The target is a phasin family protein from Halomonas.

Target sequence: MQDKMIDAFNEQAREFFTPMRKLNTLMLDNMERVTQYQLDAMKRYSQMGTSRLRDATDVSDAEQFRDFGTRQVEMMTELSNLMLEDARAMSEMSLRFKSELEALYGESGEAMAESADEAPKEETGPAKATSQASRKRS

Starting binder sequence: EEIEKWREKKRKKNEKQLKKVQEEYDKAIEFLKDFIKEYPDFSDYAEIMKELYKGFFHFMKLFFFLFQL

Modelled complex:
Amino acid sequence: MQDKMIDAFNEQAREFFTPMRKLNTLMLDNMERVTQYQLDAMKRYSQMGTSRLRDATDVSDAEQFRDFGTRQVEMMTELSNLMLEDARAMSEMSLRFKSELEALYGESGEAMAESADEAPKEETGPAKATSQASRKRS
Amino acid sequence: EEIEKWREKKRKKNEKQLKKVQEEYDKAIEFLKDFIKEYPDFSDYAEIMKELYKGFFHFMKLFFFLFQL
């Protein structure tokens, strides 16, 4: 008798904790991915910035001023290209995270519904469940 | 003369790319705001990620303005 109650509790706990663990792992993986990318990009921007500042402090004649201006155009072009690439990469990482989250929610929704047995089955898609979720307490 | 045309073309392209950069970051920030609403138990995580994205975007803008000098 107690063994059956313990088994039912353990099964229900697994059904609850598994999606939470997967969500937490997904969030940590995404944070690591983003921070690693940002650190690498920030290193590149820092090196470009200090190189530019160094060039500015070294200008002492018209020849160096002309070279500085030409290099400015080249570095501005490189900077804008890198910024766009990095912005797209950051956006892609957020879309990837969203997609992974949606996939996890689909799996967790089925597991949770099965664990809840007679629980309301109108999950994803029904407008009623969402509206009662305090979206509009008025 | 040709150098000046080349510079003008590059400058215009760079401004357009900065606009696209802003759009990409706006999309990512909107996702993080929606994530906070949908997963309030993990709002601390989402706030951290939002600050990381904003900080990185401001860091990029700093260098863009620096290069305009």

All structures and binding outcomes here are computed predictions, not measurements.

## Mutant 1

In a word, the binder substitutions p.Phe64Asp and p.Phe67Leu are predicted to be neutral against the parent, the best design so far. In the second helix, Asp64 keeps target Met83 but loses Met76. Leu67 trades target Met48 and Gly49 for Arg52 while holding Met75, Met76 and Leu79, which may preserve enough hydrophobic contact. The parent stays.

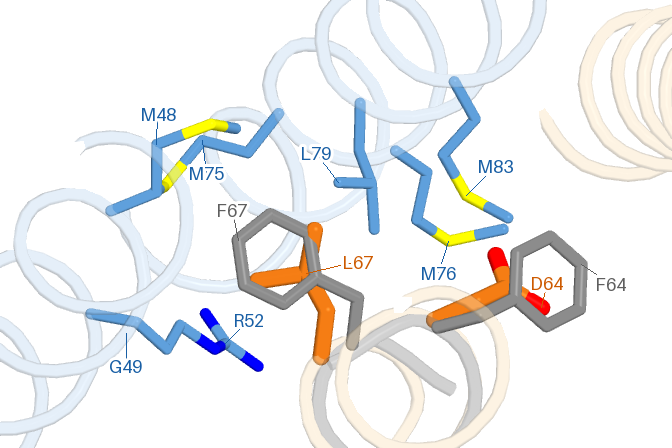
p.Phe64Asp and p.Phe67Leu near target Met76, Leu79 and Met83, with old side chains gray, new ones orange and target residues blue. These views use one predicted model apiece and draw its polar contacts as dashes; the text counts only contacts that most of the models share.

## Mutant 2

With p.Val21Tyr and p.Phe64Val, the binder is predicted to bind more weakly than the parent. On the first helix, Tyr21 leaves target Met83 and reaches Ala87 and Arg88, while Val64 loses target Met76. Asp64 lost that contact too without an overall cost, so suspicion leans toward the bulky tyrosine. Neither is kept.

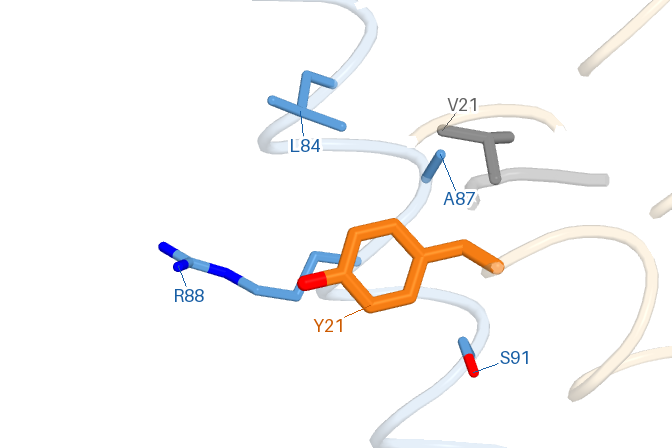
p.Val21Tyr near target Leu84, Ala87 and Arg88, with the old binder laid onto the new pose.

## Mutant 3

Think of p.Gln17Arg with p.Glu38Lys as a predicted upgrade to binding. In the first helix, Gln17 hydrogen-bonds to target Asn81; the longer arginine packs there instead and bonds to Ser80 and the Thr77 backbone. Neither residue at 38 makes steady target contact. Arginine is the likelier contributor, though it is not isolated. Both enter the parent.

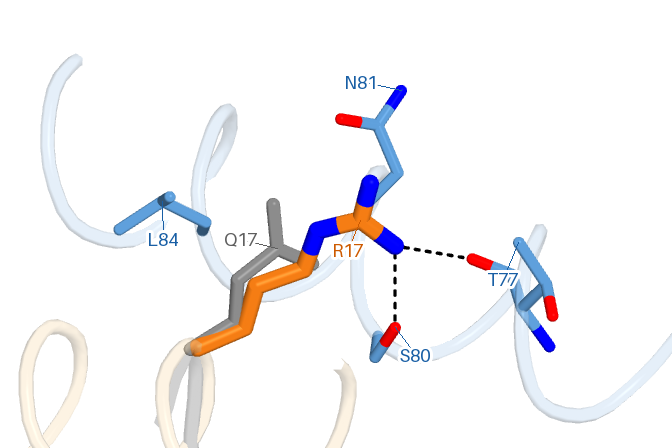
p.Gln17Arg near target Thr77, Ser80 and Asn81.

## Mutant 4

Taken together, p.Arg17Lys and p.Tyr53Glu are predicted to be far worse. The mutant has no reliable pose, so only the old contacts can be read. Besides replacing the hydrogen-bonding arginine, it removes a second-helix ring that lies against target Val34 and Met90. A carboxylate probably suits that hydrophobic patch poorly. Both are dropped.

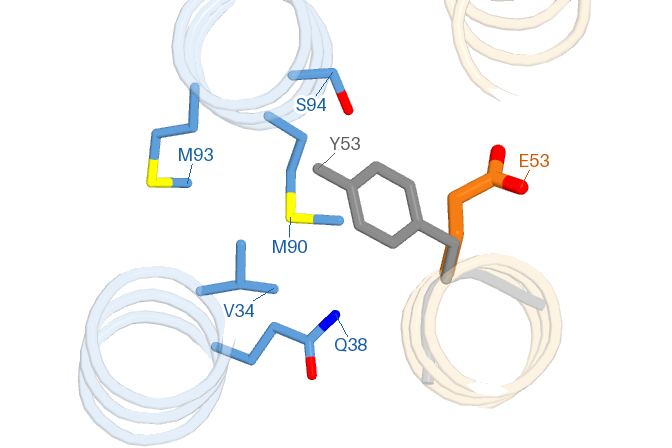
p.Tyr53Glu near target Val34 and Met90.

## Mutant 5

The binder carrying p.Phe59Leu and p.Met60Phe is expected to bind more weakly than the parent. These second-helix neighbors both lose target Tyr45, leaving Leu59 on Met42 and Phe60 on Met83. Uncovering the tyrosine may explain the cost, but either substitution could be responsible. The parent stands.

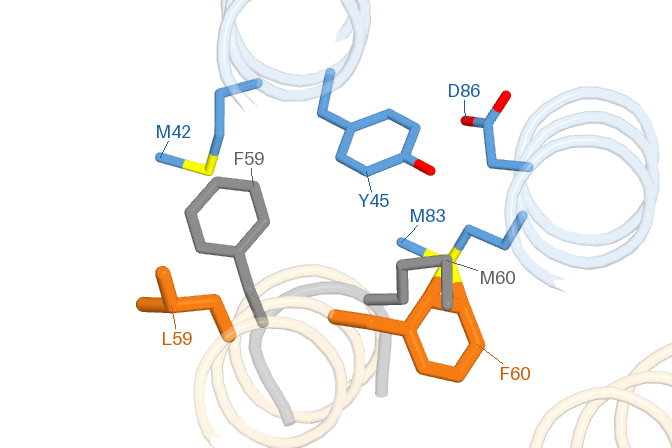
p.Phe59Leu and p.Met60Phe near target Met42, Tyr45 and Met83.

## Mutant 6

Think of p.Arg17Tyr as a downgrade to predicted binding. The ring still rests against target Ser80 and Asn81, but the hydrogen bonds to Ser80 and the Thr77 backbone disappear. Binder Arg7 also loses target Val73. This polar patch appears to reward hydrogen bonding over packing alone, and Arg17 stays.

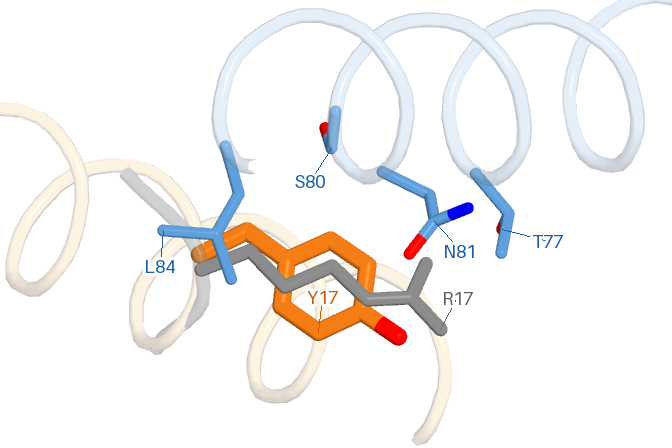
p.Arg17Tyr near target Thr77, Ser80 and Asn81.

## Mutant 7

For p.Glu24Asp with p.Tyr45Trp, the predicted verdict is much worse. The shorter Asp24, in the first helix, loses its packing on target Arg88 and its hydrogen bond to Ser91. In the second helix, Trp45 retains target Met27, Met31 and Phe97 but loses the bond to Asn30. Either lost polar contact could matter, and neither substitution is kept.

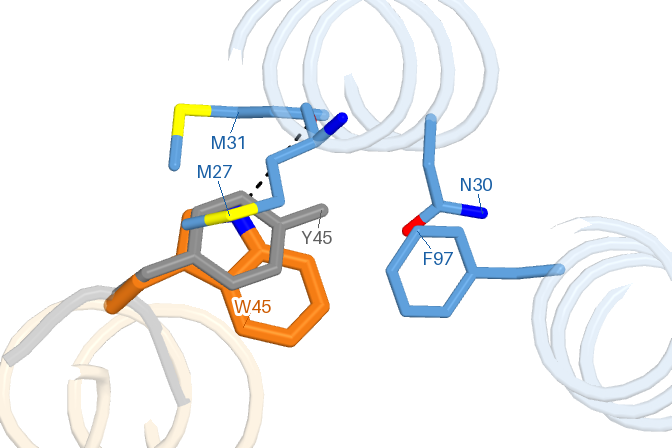
p.Tyr45Trp near target Met27, Asn30, Met31 and Phe97.

## Mutant 8

With p.Met60Leu, the binder is predicted to bind about as strongly as the parent. Leucine spans target Tyr45 and Met83 just as methionine does, suggesting that a similarly sized aliphatic side chain is enough. The parent keeps Met60.

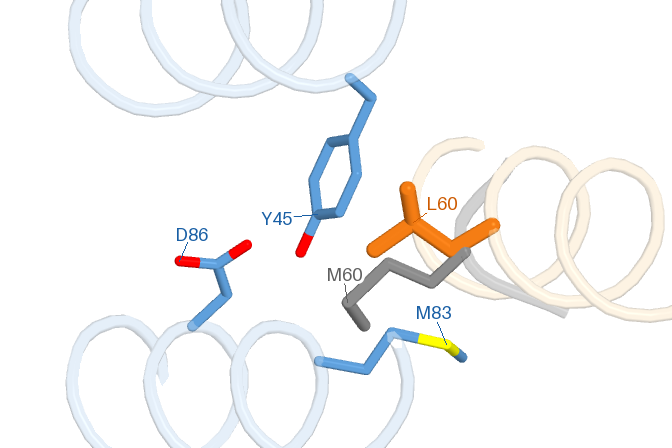
p.Met60Leu near target Tyr45 and Met83.

## Mutant 9

Think of p.Val21Arg with p.Leu52Ser as a large predicted downgrade. No dependable pose emerges. Arginine brings charge where valine meets target Met83 and Leu84. Leu52 bonds to target Gln38 through its backbone, which serine could also do, although serine is less favorable in a helix. The cause is unresolved, and both are discarded.

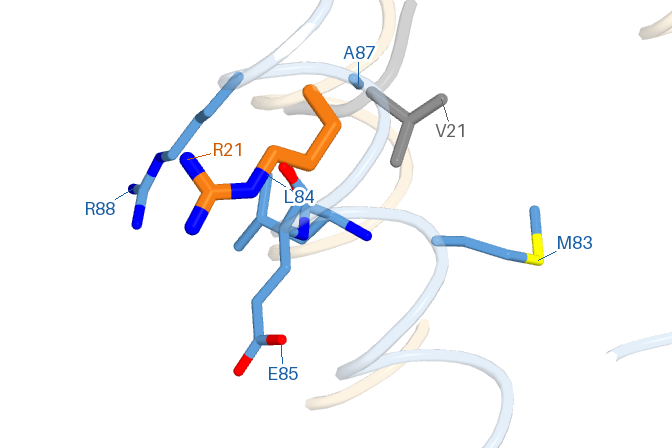
p.Val21Arg near target Met83, Leu84 and Arg88, with the mutant laid onto the parent's pose.

## Mutant 10

Summed up in a word, p.Phe56Tyr with p.Gln68Leu is worse in the predictions. Mid-way along the second helix, Tyr56 gains a hydrogen bond to target Asp86 but loses packing on Tyr45 and Met90. Near the binder's end, Leu68 only grazes target Met76, which glutamine packs against. The new bond apparently cannot offset these losses, so the parent remains.

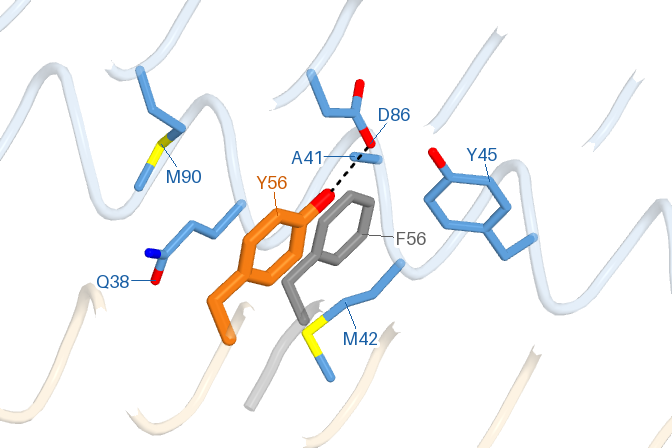
p.Phe56Tyr near target Tyr45, Asp86 and Met90.

## Mutant 11

The p.Phe63Met binder is expected to bind about as well as the parent. This second-helix position keeps target Tyr45 and gives up Ser46, so a flexible hydrophobic chain seems an adequate substitute for the ring. It is not carried forward.

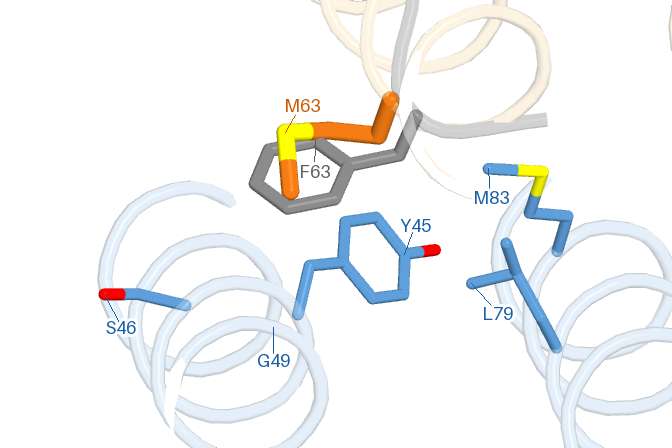
p.Phe63Met near target Tyr45 and Ser46.

## Mutant 12

Think of p.Phe67Ile as neutral for predicted binding. Isoleucine keeps target Met48, Met75, Met76 and Leu79, and trades Gly49 for packing and a backbone hydrogen bond with Arg52. As with leucine, the methionine-rich patch seems content without an aromatic ring. Phe67 stays.

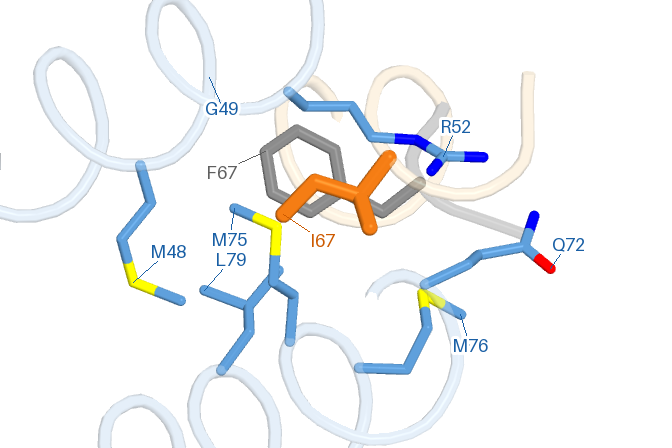
p.Phe67Ile near target Met48, Arg52, Met75, Met76 and Leu79.

## Mutant 13

The one-word prediction for p.Val21Ile with p.Phe63Tyr is worse. Both keep their target partners, Met83 and Leu84 for position 21 and Tyr45 and Ser46 for 63, so local contacts do not explain it. Elsewhere, binder Arg7 and Lys10 lose target Val73, and binder Asn14 loses its bond to target Ser80, hinting at a shifted first helix. Neither substitution is kept.

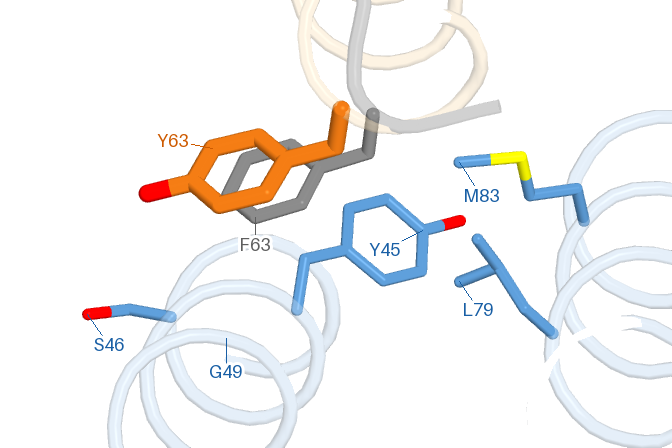
p.Phe63Tyr near target Tyr45 and Ser46.

## Mutant 14

With p.Tyr45Asn, the binder is predicted to bind far more weakly than the parent. Asparagine still touches target Met27 but loses Met31, Phe97 and the hydrogen bonds to Asn30 and the Met27 backbone. Tryptophan also missed the Asn30 bond, so this site probably wants both tyrosine's ring and its hydroxyl. Binder Tyr45 stays.

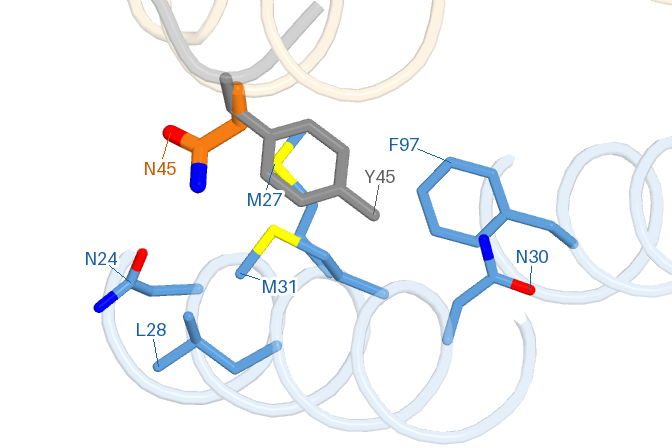
p.Tyr45Asn near target Met27, Asn30, Met31 and Phe97.

## Mutant 15

Think of p.Met60Trp as a predicted step down in binding. The indole keeps target Tyr45 and Met83, hydrogen-bonds to that tyrosine and reaches Asp86 and Ala87, so the contacts alone do not explain the result. Given the leucine and phenylalanine mutants, a large ring may crowd this site. The parent is unchanged.

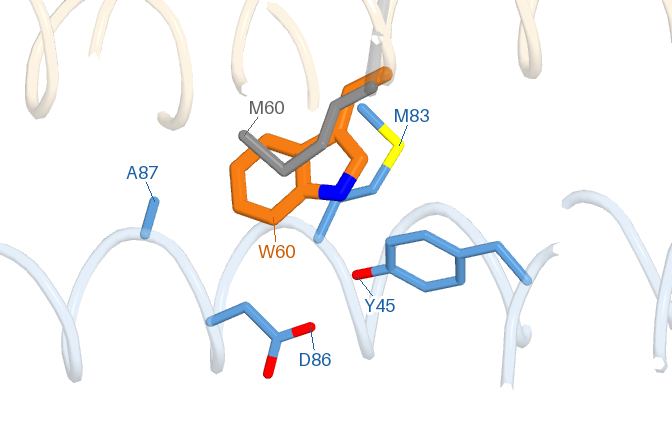
p.Met60Trp near target Tyr45, Met83, Asp86 and Ala87.

## Mutant 16

In a word, p.Leu32Phe is predicted to be better. Leu32, in the first helix, has no steady target contact, and phenylalanine merely brushes target Asn30 and Ser94. Binder Tyr25 gains target Met90, and binder Phe67 gains target Arg52. The benefit may be indirect, perhaps from how the binder's helices settle together. Phe32 joins the parent.

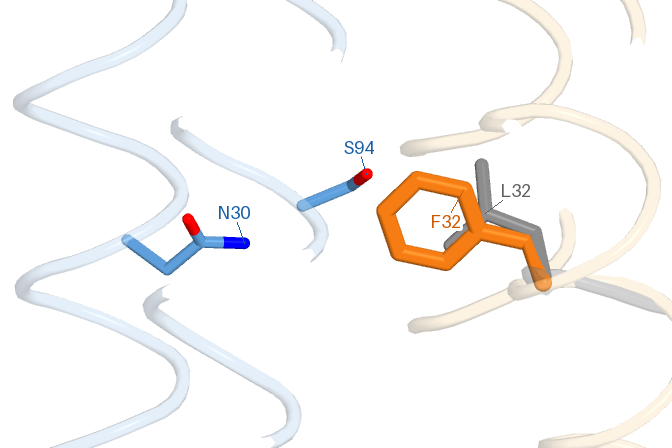
p.Leu32Phe near target Asn30 and Ser94.

## Mutant 17

The p.Leu66Tyr binder is expected to match the parent's binding, more or less. Neither side chain makes steady contact with the target from this spot late in the second helix, which probably explains the indifference. Leu66 is retained.

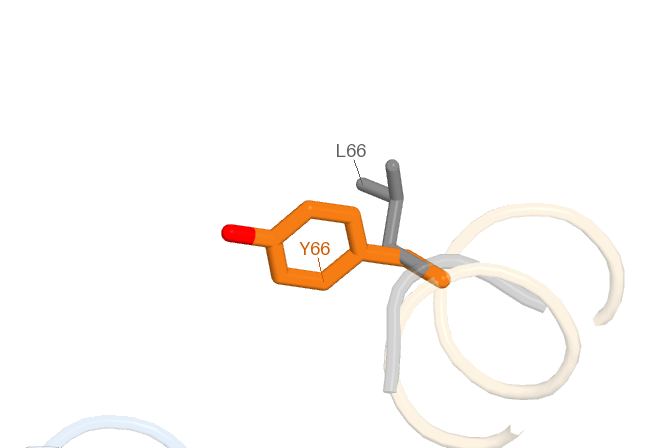
p.Leu66Tyr, with no target residue close enough to draw.

## Mutant 18

Think of p.Asp41Gly with p.Phe42Leu as an upgrade to predicted binding. Both lie in the loop between the helices. Leu42 keeps target Leu23 and Met27 and adds Leu101. Position 41 makes no steady target contact before or after, though glycine may ease the turn. Their contributions cannot be separated, and both are carried forward.

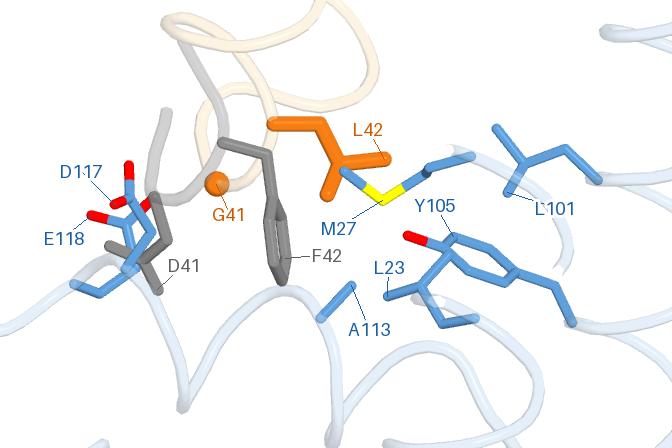
p.Asp41Gly and p.Phe42Leu near target Leu23, Met27 and Leu101.

## What the target wants

The best design is mutant 18, predicted to bind far better than the start, with a confidently modelled interface. It carries p.Gln17Arg, p.Leu32Phe, p.Glu38Lys, p.Asp41Gly and p.Phe42Leu.

Final binder sequence: EEIEKWREKKRKKNEKRLKKVQEEYDKAIEFFKDFIKKYPGLSDYAEIMKELYKGFFHFMKLFFFLFQL

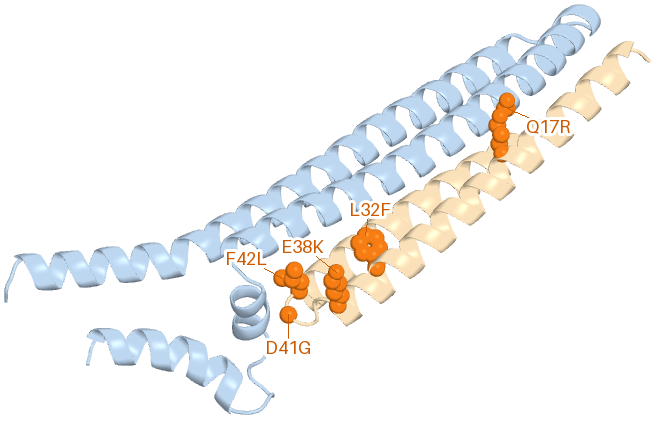
The whole final complex, with the target pale blue, the binder pale orange and side chains that differ from the start as orange spheres.

The predictions favor a largely hydrophobic face along the target's methionine-rich helices, secured by well-placed hydrogen bonds. The clearest preferences are binder Tyr45, packing on target Met27, Met31 and Phe97 while bonding to Asn30, and binder Arg17, bonding to target Thr77 and Ser80. Binder Val21, Glu24, Leu52, Tyr53, Phe56 and Phe59 also line the interface and are worth keeping, although the evidence comes only from paired substitutions.

Around the loop, the predictions favor Phe32 and the Gly41–Leu42 pair. Binder Lys38 forms a salt bridge with target Glu102 in the final model, though its value is never tested alone. There is latitude along the second helix: methionine or leucine at 60, phenylalanine or methionine at 63, and phenylalanine, isoleucine or leucine at 67. Positions 64 and 66 also appear forgiving.

The predictions argue against a small side chain at 45, a large ring at 60 and giving up the hydrogen bonds at 17. More tentatively, they discourage charge at 21 or 53, extra bulk at 21, and trading the packing of Phe56 for a new hydrogen bond.